The binder covered a patch of a flavin reductase from a Rhodospirillaceae bacterium, made up of a short helix, neighboring strands and nearby loops. The surface mixed small and hydrophobic side chains with several glutamates and an arginine. All structures here were modelled, and every gain, loss or neutral result was a computational estimate rather than a measurement.

Target sequence: MSINPRAFRDAMGCFASAVTVISTTTADGQAVGVTVNSFNSVSLEPPLVLFCLRREASNFEHFLASGRFAVNILRRGQDAVSAGFASDGGNFFQTMDSDVSELGNPLIPNTLAMFDCEIEAVHEGGDHVILIGRVSELRHDPDGDPLLYYRGRYSSVGTE

Starting minibinder, 93 residues: MRGLSRRERRRRRRRRARRREGRQFRRRLKIIYKVFGKSKKTFRKAYRKARRSFRRRVKRVENTKNYPKKLRQIAAKLLLKALRKEKRKRRKR

Co-folded model of the target and the binder:
Amino acid sequence: MSINPRAFRDAMGCFASAVTVISTTTADGQAVGVTVNSFNSVSLEPPLVLFCLRREASNFEHFLASGRFAVNILRRGQDAVSAGFASDGGNFFQTMDSDVSELGNPLIPNTLAMFDCEIEAVHEGGDHVILIGRVSELRHDPDGDPLLYYRGRYSSVGTE
Amino acid sequence: MRGLSRRERRRRRRRRARRREGRQFRRRLKIIYKVFGKSKKTFRKAYRKARRSFRRRVKRVENTKNYPKKLRQIAAKLLLKALRKEKRKRRKR
């Protein structure tokens, strides 16, 4: 019996996750990004993070060719940013004034946190690849709340 | 470090940037070939060809501003070309 894709997605939806946009610059200098919920930490020493990228994603080649990416952890209220980068080939950078990191990665303004990375390794993962990033710079807003994704809906943390 | 002029220090920095981006270019090309399941022999052949192209393009920007950025752009364009070529070959198999 094969695993039904809908059942797989529904079960994975029980795992609440922070919404991130992973960004890079194309060879021609254009900012591109993709919304993922597969961001996770890997290591403290060296400082490593990961995300998973669909092999058929429109921007797949751009991430591998640049060898660099920034992780933009979205804050409460950034639902439109998430949606703008979620569709295949979607690009919301033209709606904002983005900064550029020291590594040359475009940065989404007013996010909860940022990790600026070089690709350390890439591993096969079926219809995705796993990209390991080595962190060279990071920042966060200690007072902000995350944009969360849970069972197909955007949410955030509750207050006490 | 006594005896090094401003010009000599600039040349050292440029050589370090070139060596670093050259090493990264090889690593990234190897990653691409691994992702497409290619043998070490296929990688080595492709690397030699791509390395010659990289060296030629680096020469054209050798005395320009923003040298490290231009090195990254050159590497990215060559890697993108390699990626698209391998993607097309996979679809035809």

The binder met the target with its first and third helices. Each step mutated the incumbent, the best design so far, and was compared with it.

## Step 1: R28S, A76W

Binder Arg28 lay against target Gly67, near the like-charged Arg68, and binder Ala76 rested on target Ala27. With R28S and A76W, predicted binding was much weaker. No reliable pose emerged. Tryptophan may have been too bulky, although the loss of the arginine could also have mattered.

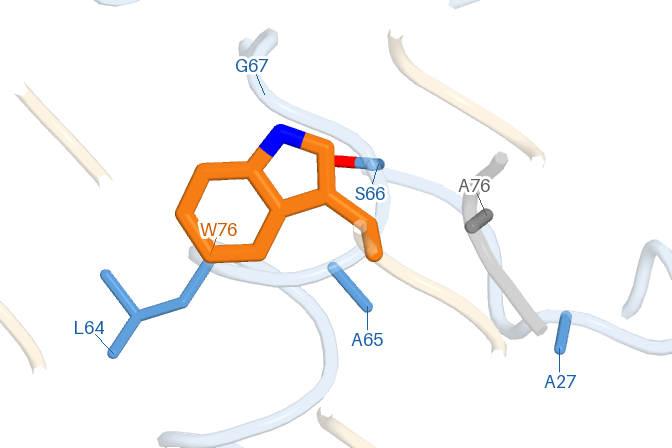
A76W near target Ala27 and Ala65, with the old side chain gray, the new one orange and target residues blue. Each close-up shows one of several predicted models, with close polar atoms joined by dashes; the text follows the consensus of the predictions, so the two can differ.

## Step 2: R57Q, A76R

R57Q changed a second-helix residue with no steady target contact, while A76R replaced the alanine against target Ala27. The predicted effect was strongly negative, and the binder could not be placed confidently. A second large residue at 76 had fared badly, hinting at limited room, though neither was tested alone.

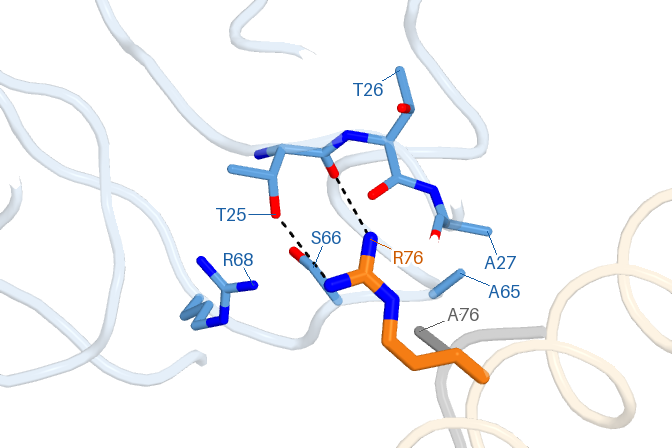
A76R near target Ala27, Ser66 and Arg68.

## Step 3: R28F, K77P, L80I

R28F, K77P and L80I altered residues that touched, respectively, target Gly67, Ala27, and both Glu61 and Ala65. Predicted binding became far weaker, leaving no trustworthy pose. Proline lacks the backbone NH that a helix needs, making it a plausible but unproven cause.

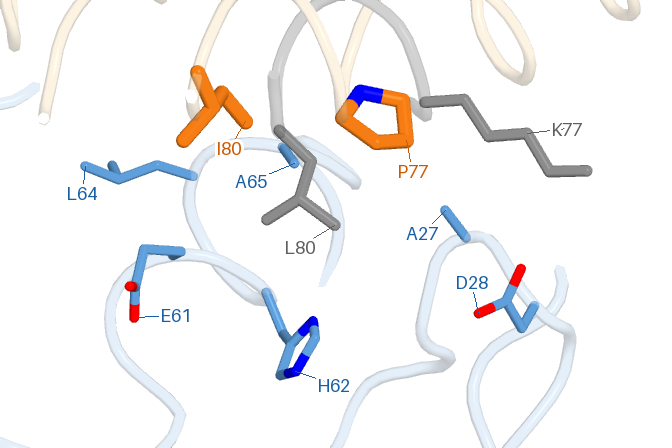
L80I and K77P, laid onto the earlier design's pose, near target Ala27, Glu61 and Ala65.

## Step 4: R84H, K87E

Binder Arg84 grazed target Glu61 and His62, and binder Lys87 formed a salt bridge with that glutamate. R84H with K87E had a negative predicted effect. The pose was uncertain, but exchanging positive charge for negative beside Glu61 would be expected to cause repulsion.

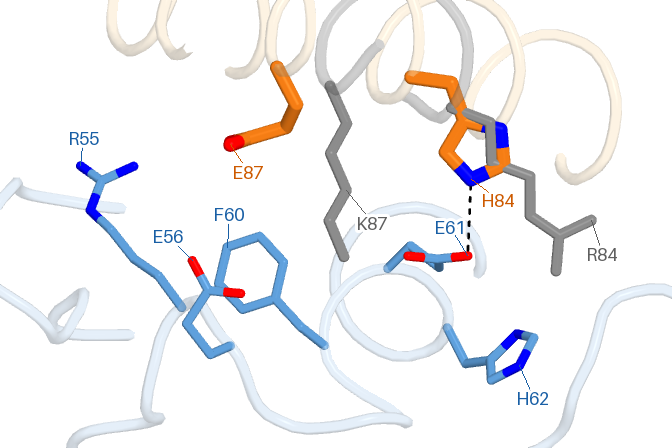
R84H and K87E near target Glu56, Glu61 and His62.

## Step 5: I31P, R72M

I31P replaced the isoleucine against target Val122, and R72M the arginine lying along target Arg68. Predicted binding was much weaker, with no dependable pose. Proline probably disturbed the first helix, obscuring any benefit from removing a like-charge pairing.

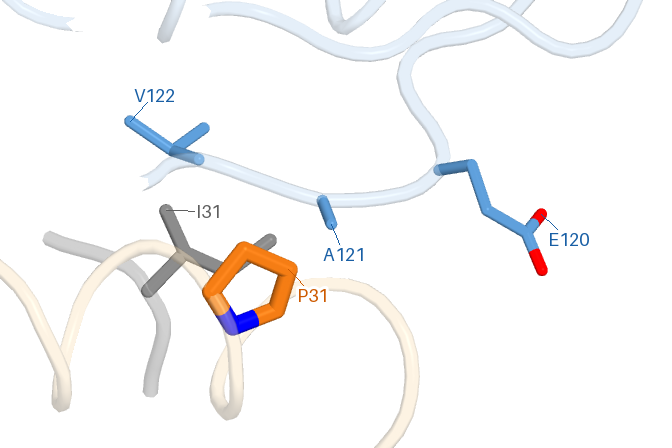
I31P near target Glu120, Ala121 and Val122.

## Step 6: Q73M, K87D

Q73M changed a residue that brushed target Ala27, and K87D the lysine paired with target Glu61. The predicted effect was sharply negative. No pose was reliable, though an acid facing an acid was again the likelier explanation.

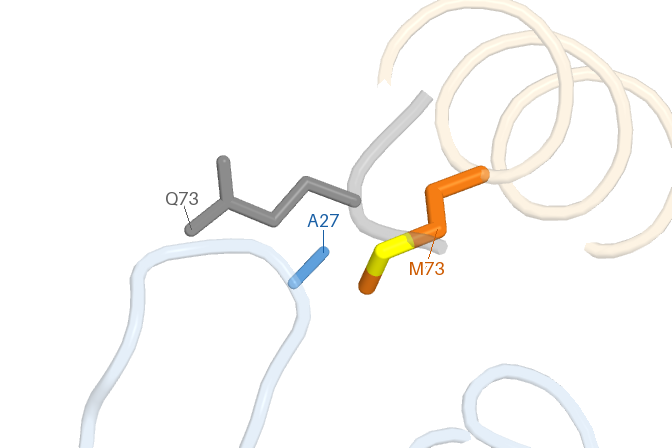
Q73M, laid onto the earlier design's pose, near target Ala27.

## Step 7: V61I, K77M

Binder Val61, in the second helix, had no steady target contact, while binder Lys77 leaned on target Ala27. V61I and K77M gave stronger predicted binding, and both entered the incumbent. Ile61 stayed clear of the target and Met77 only skimmed Ala27, so the contacts did not explain the gain.

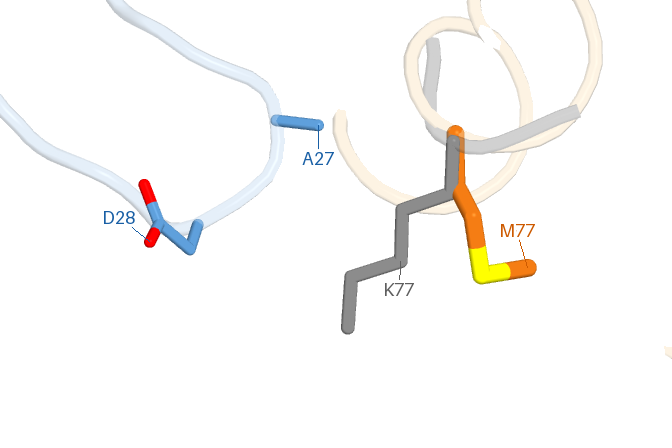
K77M near target Ala27 and Asp28.

## Step 8: Q24S, V35L, P68E

Q24S changed a residue grazing target Glu118, V35L one resting on target Val122, and P68E a third-helix residue without steady contact. The predicted effect was positive, and all three were kept.

Binder Ser24 and Glu68 made no steady contacts, while Leu35 lightly touched a wider area, including target Phe60, Leu64 and Val122. Binder Arg28 moved its hydrogen bond from the target's Gly67 backbone to that of Ala65. Binder Arg27 lost a hydrogen bond to target Glu120, and binder Phe36 left target Phe60. Leucine's reach or the removal of a helical proline may have helped.

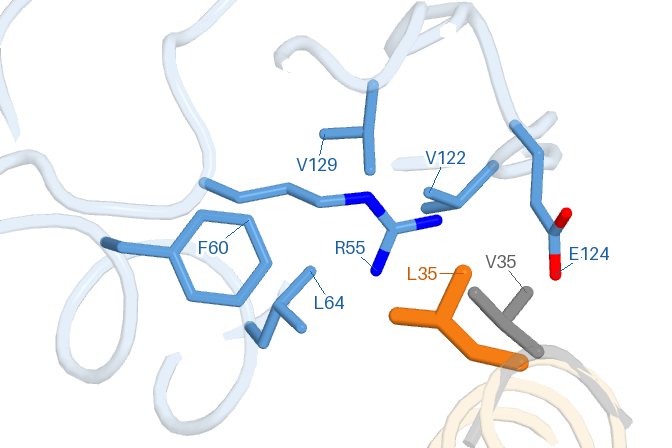
V35L near target Phe60, Leu64 and Val122.

## Step 9: S24L, L79Y

Binder Ser24 had no steady partner, and binder Leu79 sat against target Ala65. After S24L and L79Y, predicted binding was weaker. Leu24 brushed target Arg68 and Glu118, and Tyr79 still met Ala65. Despite gains elsewhere, binder Arg28 lost its hydrogen bonds to the target backbone at Ala65 and Ser66, perhaps because tyrosine crowded that helix.

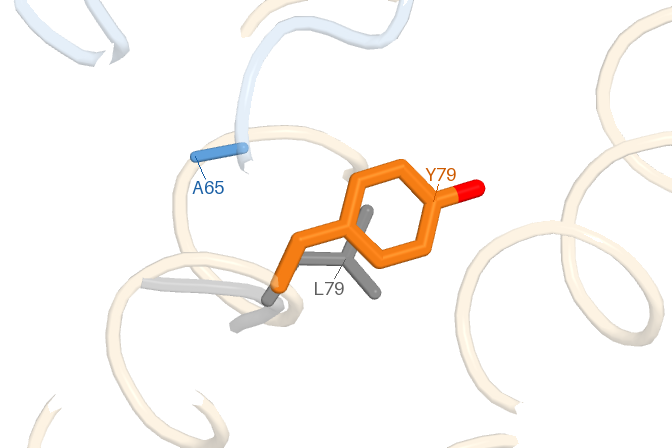
L79Y beside target Ala65.

## Step 10: L83K

L83K replaced the leucine nestled against target Glu61 and Leu64. On its own, it had a large negative predicted effect. Lysine found no steady contact and the pose shifted: the binder's first helix moved onto target Leu64, while Ala76 and Leu79 lost their packing. The site apparently needed hydrophobic bulk more than a charge complementary to Glu61.

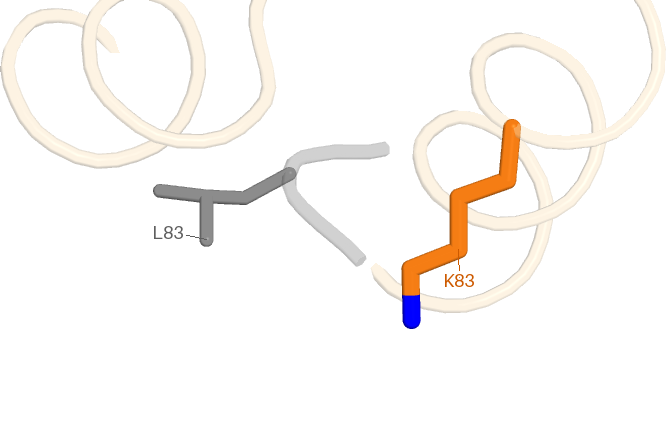
L83K, with the old binder laid onto the new pose and no target residue close enough to draw.

## Step 11: Q73S

Binder Gln73 skimmed the target from Ala27 to Gly29. Q73S left predicted binding essentially unchanged and was not kept. Serine formed a hydrogen bond to the Ala27 backbone, which perhaps merely replaced one to water.

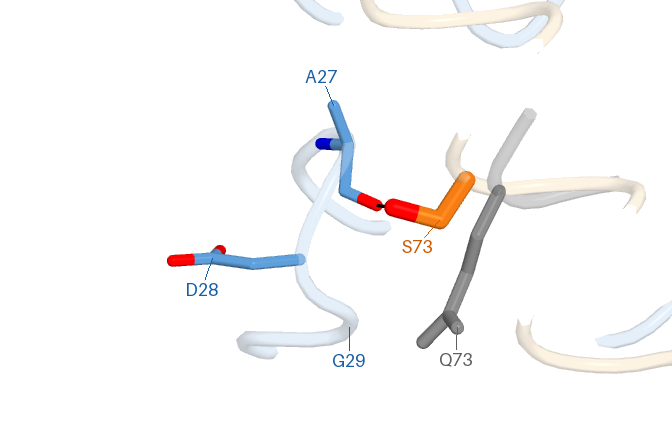
Q73S near target Ala27, Asp28 and Gly29.

## Step 12: F36Y, N63K, L71I

F36Y, N63K and L71I changed three residues without steady target contacts, in the first helix, a loop and the third helix. The predicted effect was negative. The pose shifted, bringing binder Tyr36 and Leu35 onto target Leu64 and binder Lys49 to target Glu61, while binder Ala76 left target Ala27. Lys63 and Ile71 remained out of contact. The mutations may have altered how the binder's helices fitted together.

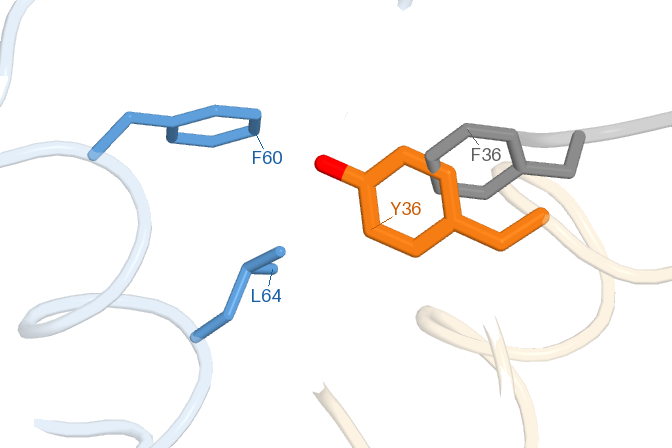
F36Y near target Phe60 and Leu64.

## Step 13: R72Y, L80N

R72Y replaced the arginine along target Arg68, and L80N the leucine covering target Glu61 and Ala65. Predicted binding came out far weaker, with no credible pose. Polar asparagine seemed a poor cover for alanine's methyl group, but the tyrosine might have shared the blame.

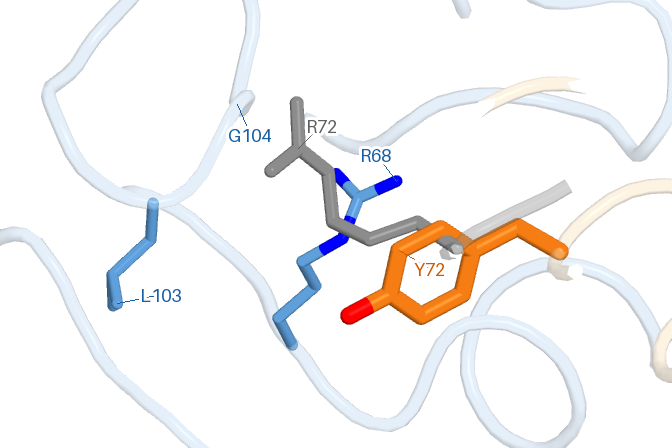
R72Y near target Arg68, Leu103 and Gly104.

## Step 14: L80K, K87R

Binder Leu80 covered target Glu61 and Ala65, and binder Lys87 paired with that glutamate. Together, L80K and K87R had a strongly negative predicted effect. Arg87 kept the salt bridge, packed against target Phe60 and hydrogen-bonded to the backbone of target Arg55, whereas Lys80 hardly reached the leucine's partners. Lost packing at 80 was therefore the likelier cause.

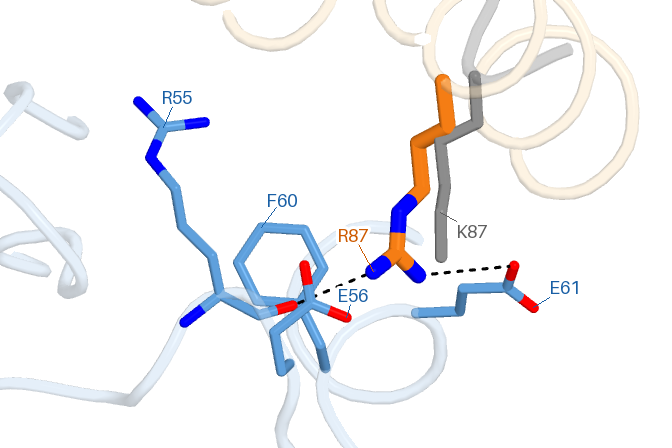
K87R near target Arg55, Phe60 and Glu61.

## Step 15: L79A

L79A shortened the leucine against target Ala65. Predicted binding was much stronger, and this variant became the incumbent. Ala79 kept that contact, while binder Arg27, Ile31 and Arg72 gained packing against target Glu120, Ala121 and Leu103, respectively. The smaller side chain probably let both helices settle closer, consistent with the poorer showing of the tyrosine variant.

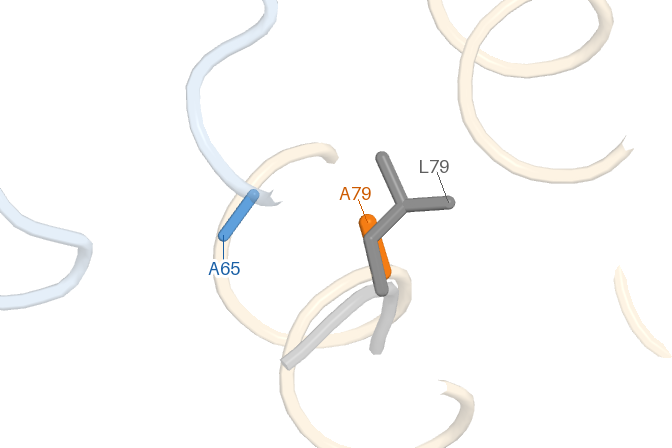
L79A beside target Ala65.

## Step 16: I31L

Binder Ile31 lay across target Ala121 and Val122. The predicted effect of I31L was negative. Leucine retained both partners, and binder Lys34 even gained a hydrogen bond to the Val122 backbone, so the contacts offered no explanation. Isoleucine's branching may simply have fitted the strand better.

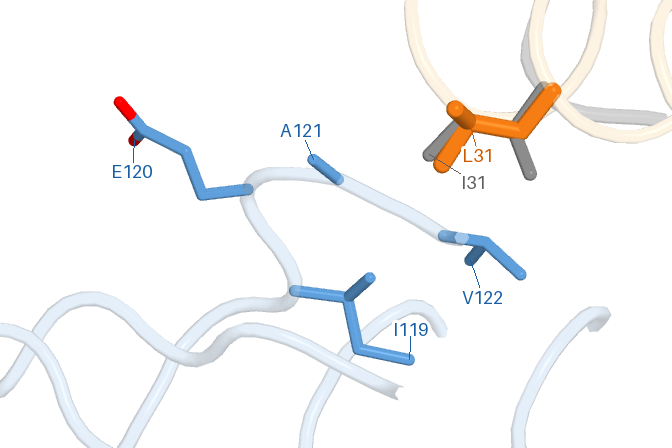
I31L near target Ala121 and Val122.

## Step 17: E21R, R27K

Binder Glu21 formed a salt bridge with target Arg68, while binder Arg27 paired with target Glu118 and lay against Glu120. E21R and R27K made predicted binding far weaker, and the pose became uncertain. Charge reversal opposite Arg68 was the more obvious suspect, though lysine might also have fallen short of replacing arginine.

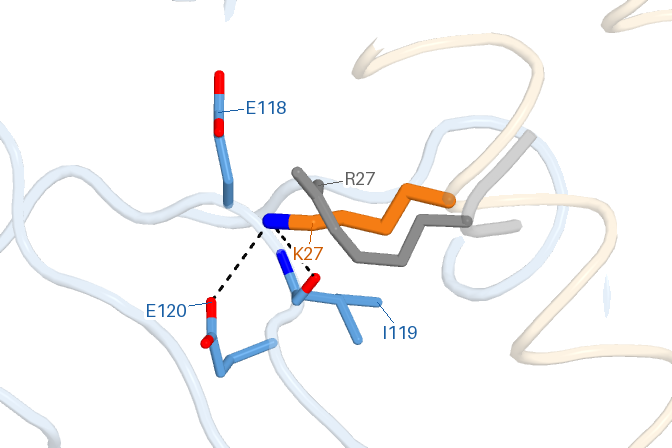
R27K near target Glu118 and Glu120.

## Step 18: G22Y, L80K, R84K

G22Y changed a first-helix residue without steady contact, L80K the leucine over target Glu61 and Ala65, and R84K an arginine now paired with that glutamate. The predicted effect was heavily negative, with no reliable pose. Every variant lacking Leu80 had fared much worse, although each carried other mutations.

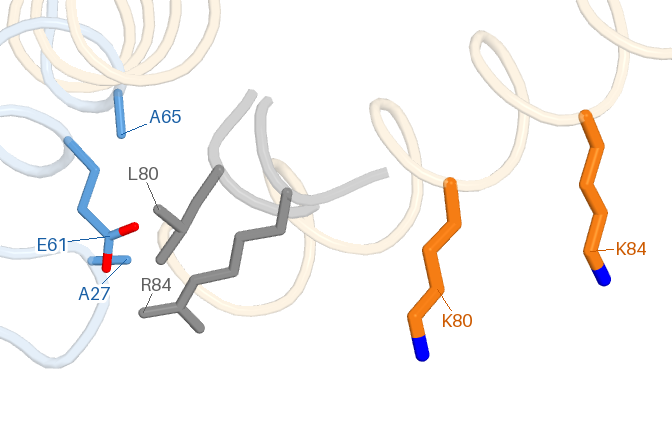
L80K and R84K, laid onto the earlier design's pose, near target Glu61 and Ala65.

## The final design

The best design came from step 15 and carried Q24S, V35L, V61I, P68E, K77M and L79A. Its predicted binding was far stronger than the starting design's, and its interface was modelled with confidence.

Final sequence: MRGLSRRERRRRRRRRARRREGRSFRRRLKIIYKLFGKSKKTFRKAYRKARRSFRRRVKRIENTKNYEKKLRQIAAMLALKALRKEKRKRRKR

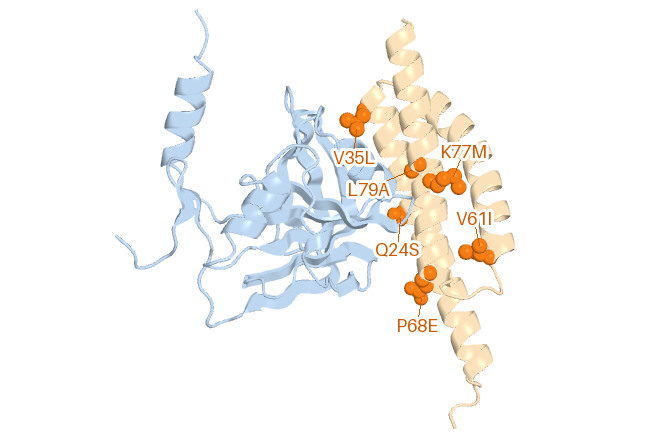
The final complex, with the target pale blue, the binder pale orange and side chains that differ from the start as orange spheres.

On this target, the predictions favored close hydrophobic packing bordered by complementary charges. The clearest preferences, each tested alone, were alanine over leucine at binder position 79 against target Ala65, leucine over lysine at 83 against target Leu64, and isoleucine over leucine at 31 against target Ala121 and Val122. Combined mutations also pointed to leucine at 35 and 80 and a small residue at 76.

Around that core, the models favored positive residues at binder positions 84 and 87 for target Glu61, arginine at 27 for target Glu118, and glutamate at 21 for target Arg68. Binder Arg28 and Arg72 supplied backbone hydrogen bonds and packing, respectively, despite lying near that arginine. The predictions argued against prolines within the contacting helices, bulk at 76 or 79, polar or charged residues at 80 or 83, and reversing the charge of a salt bridge partner.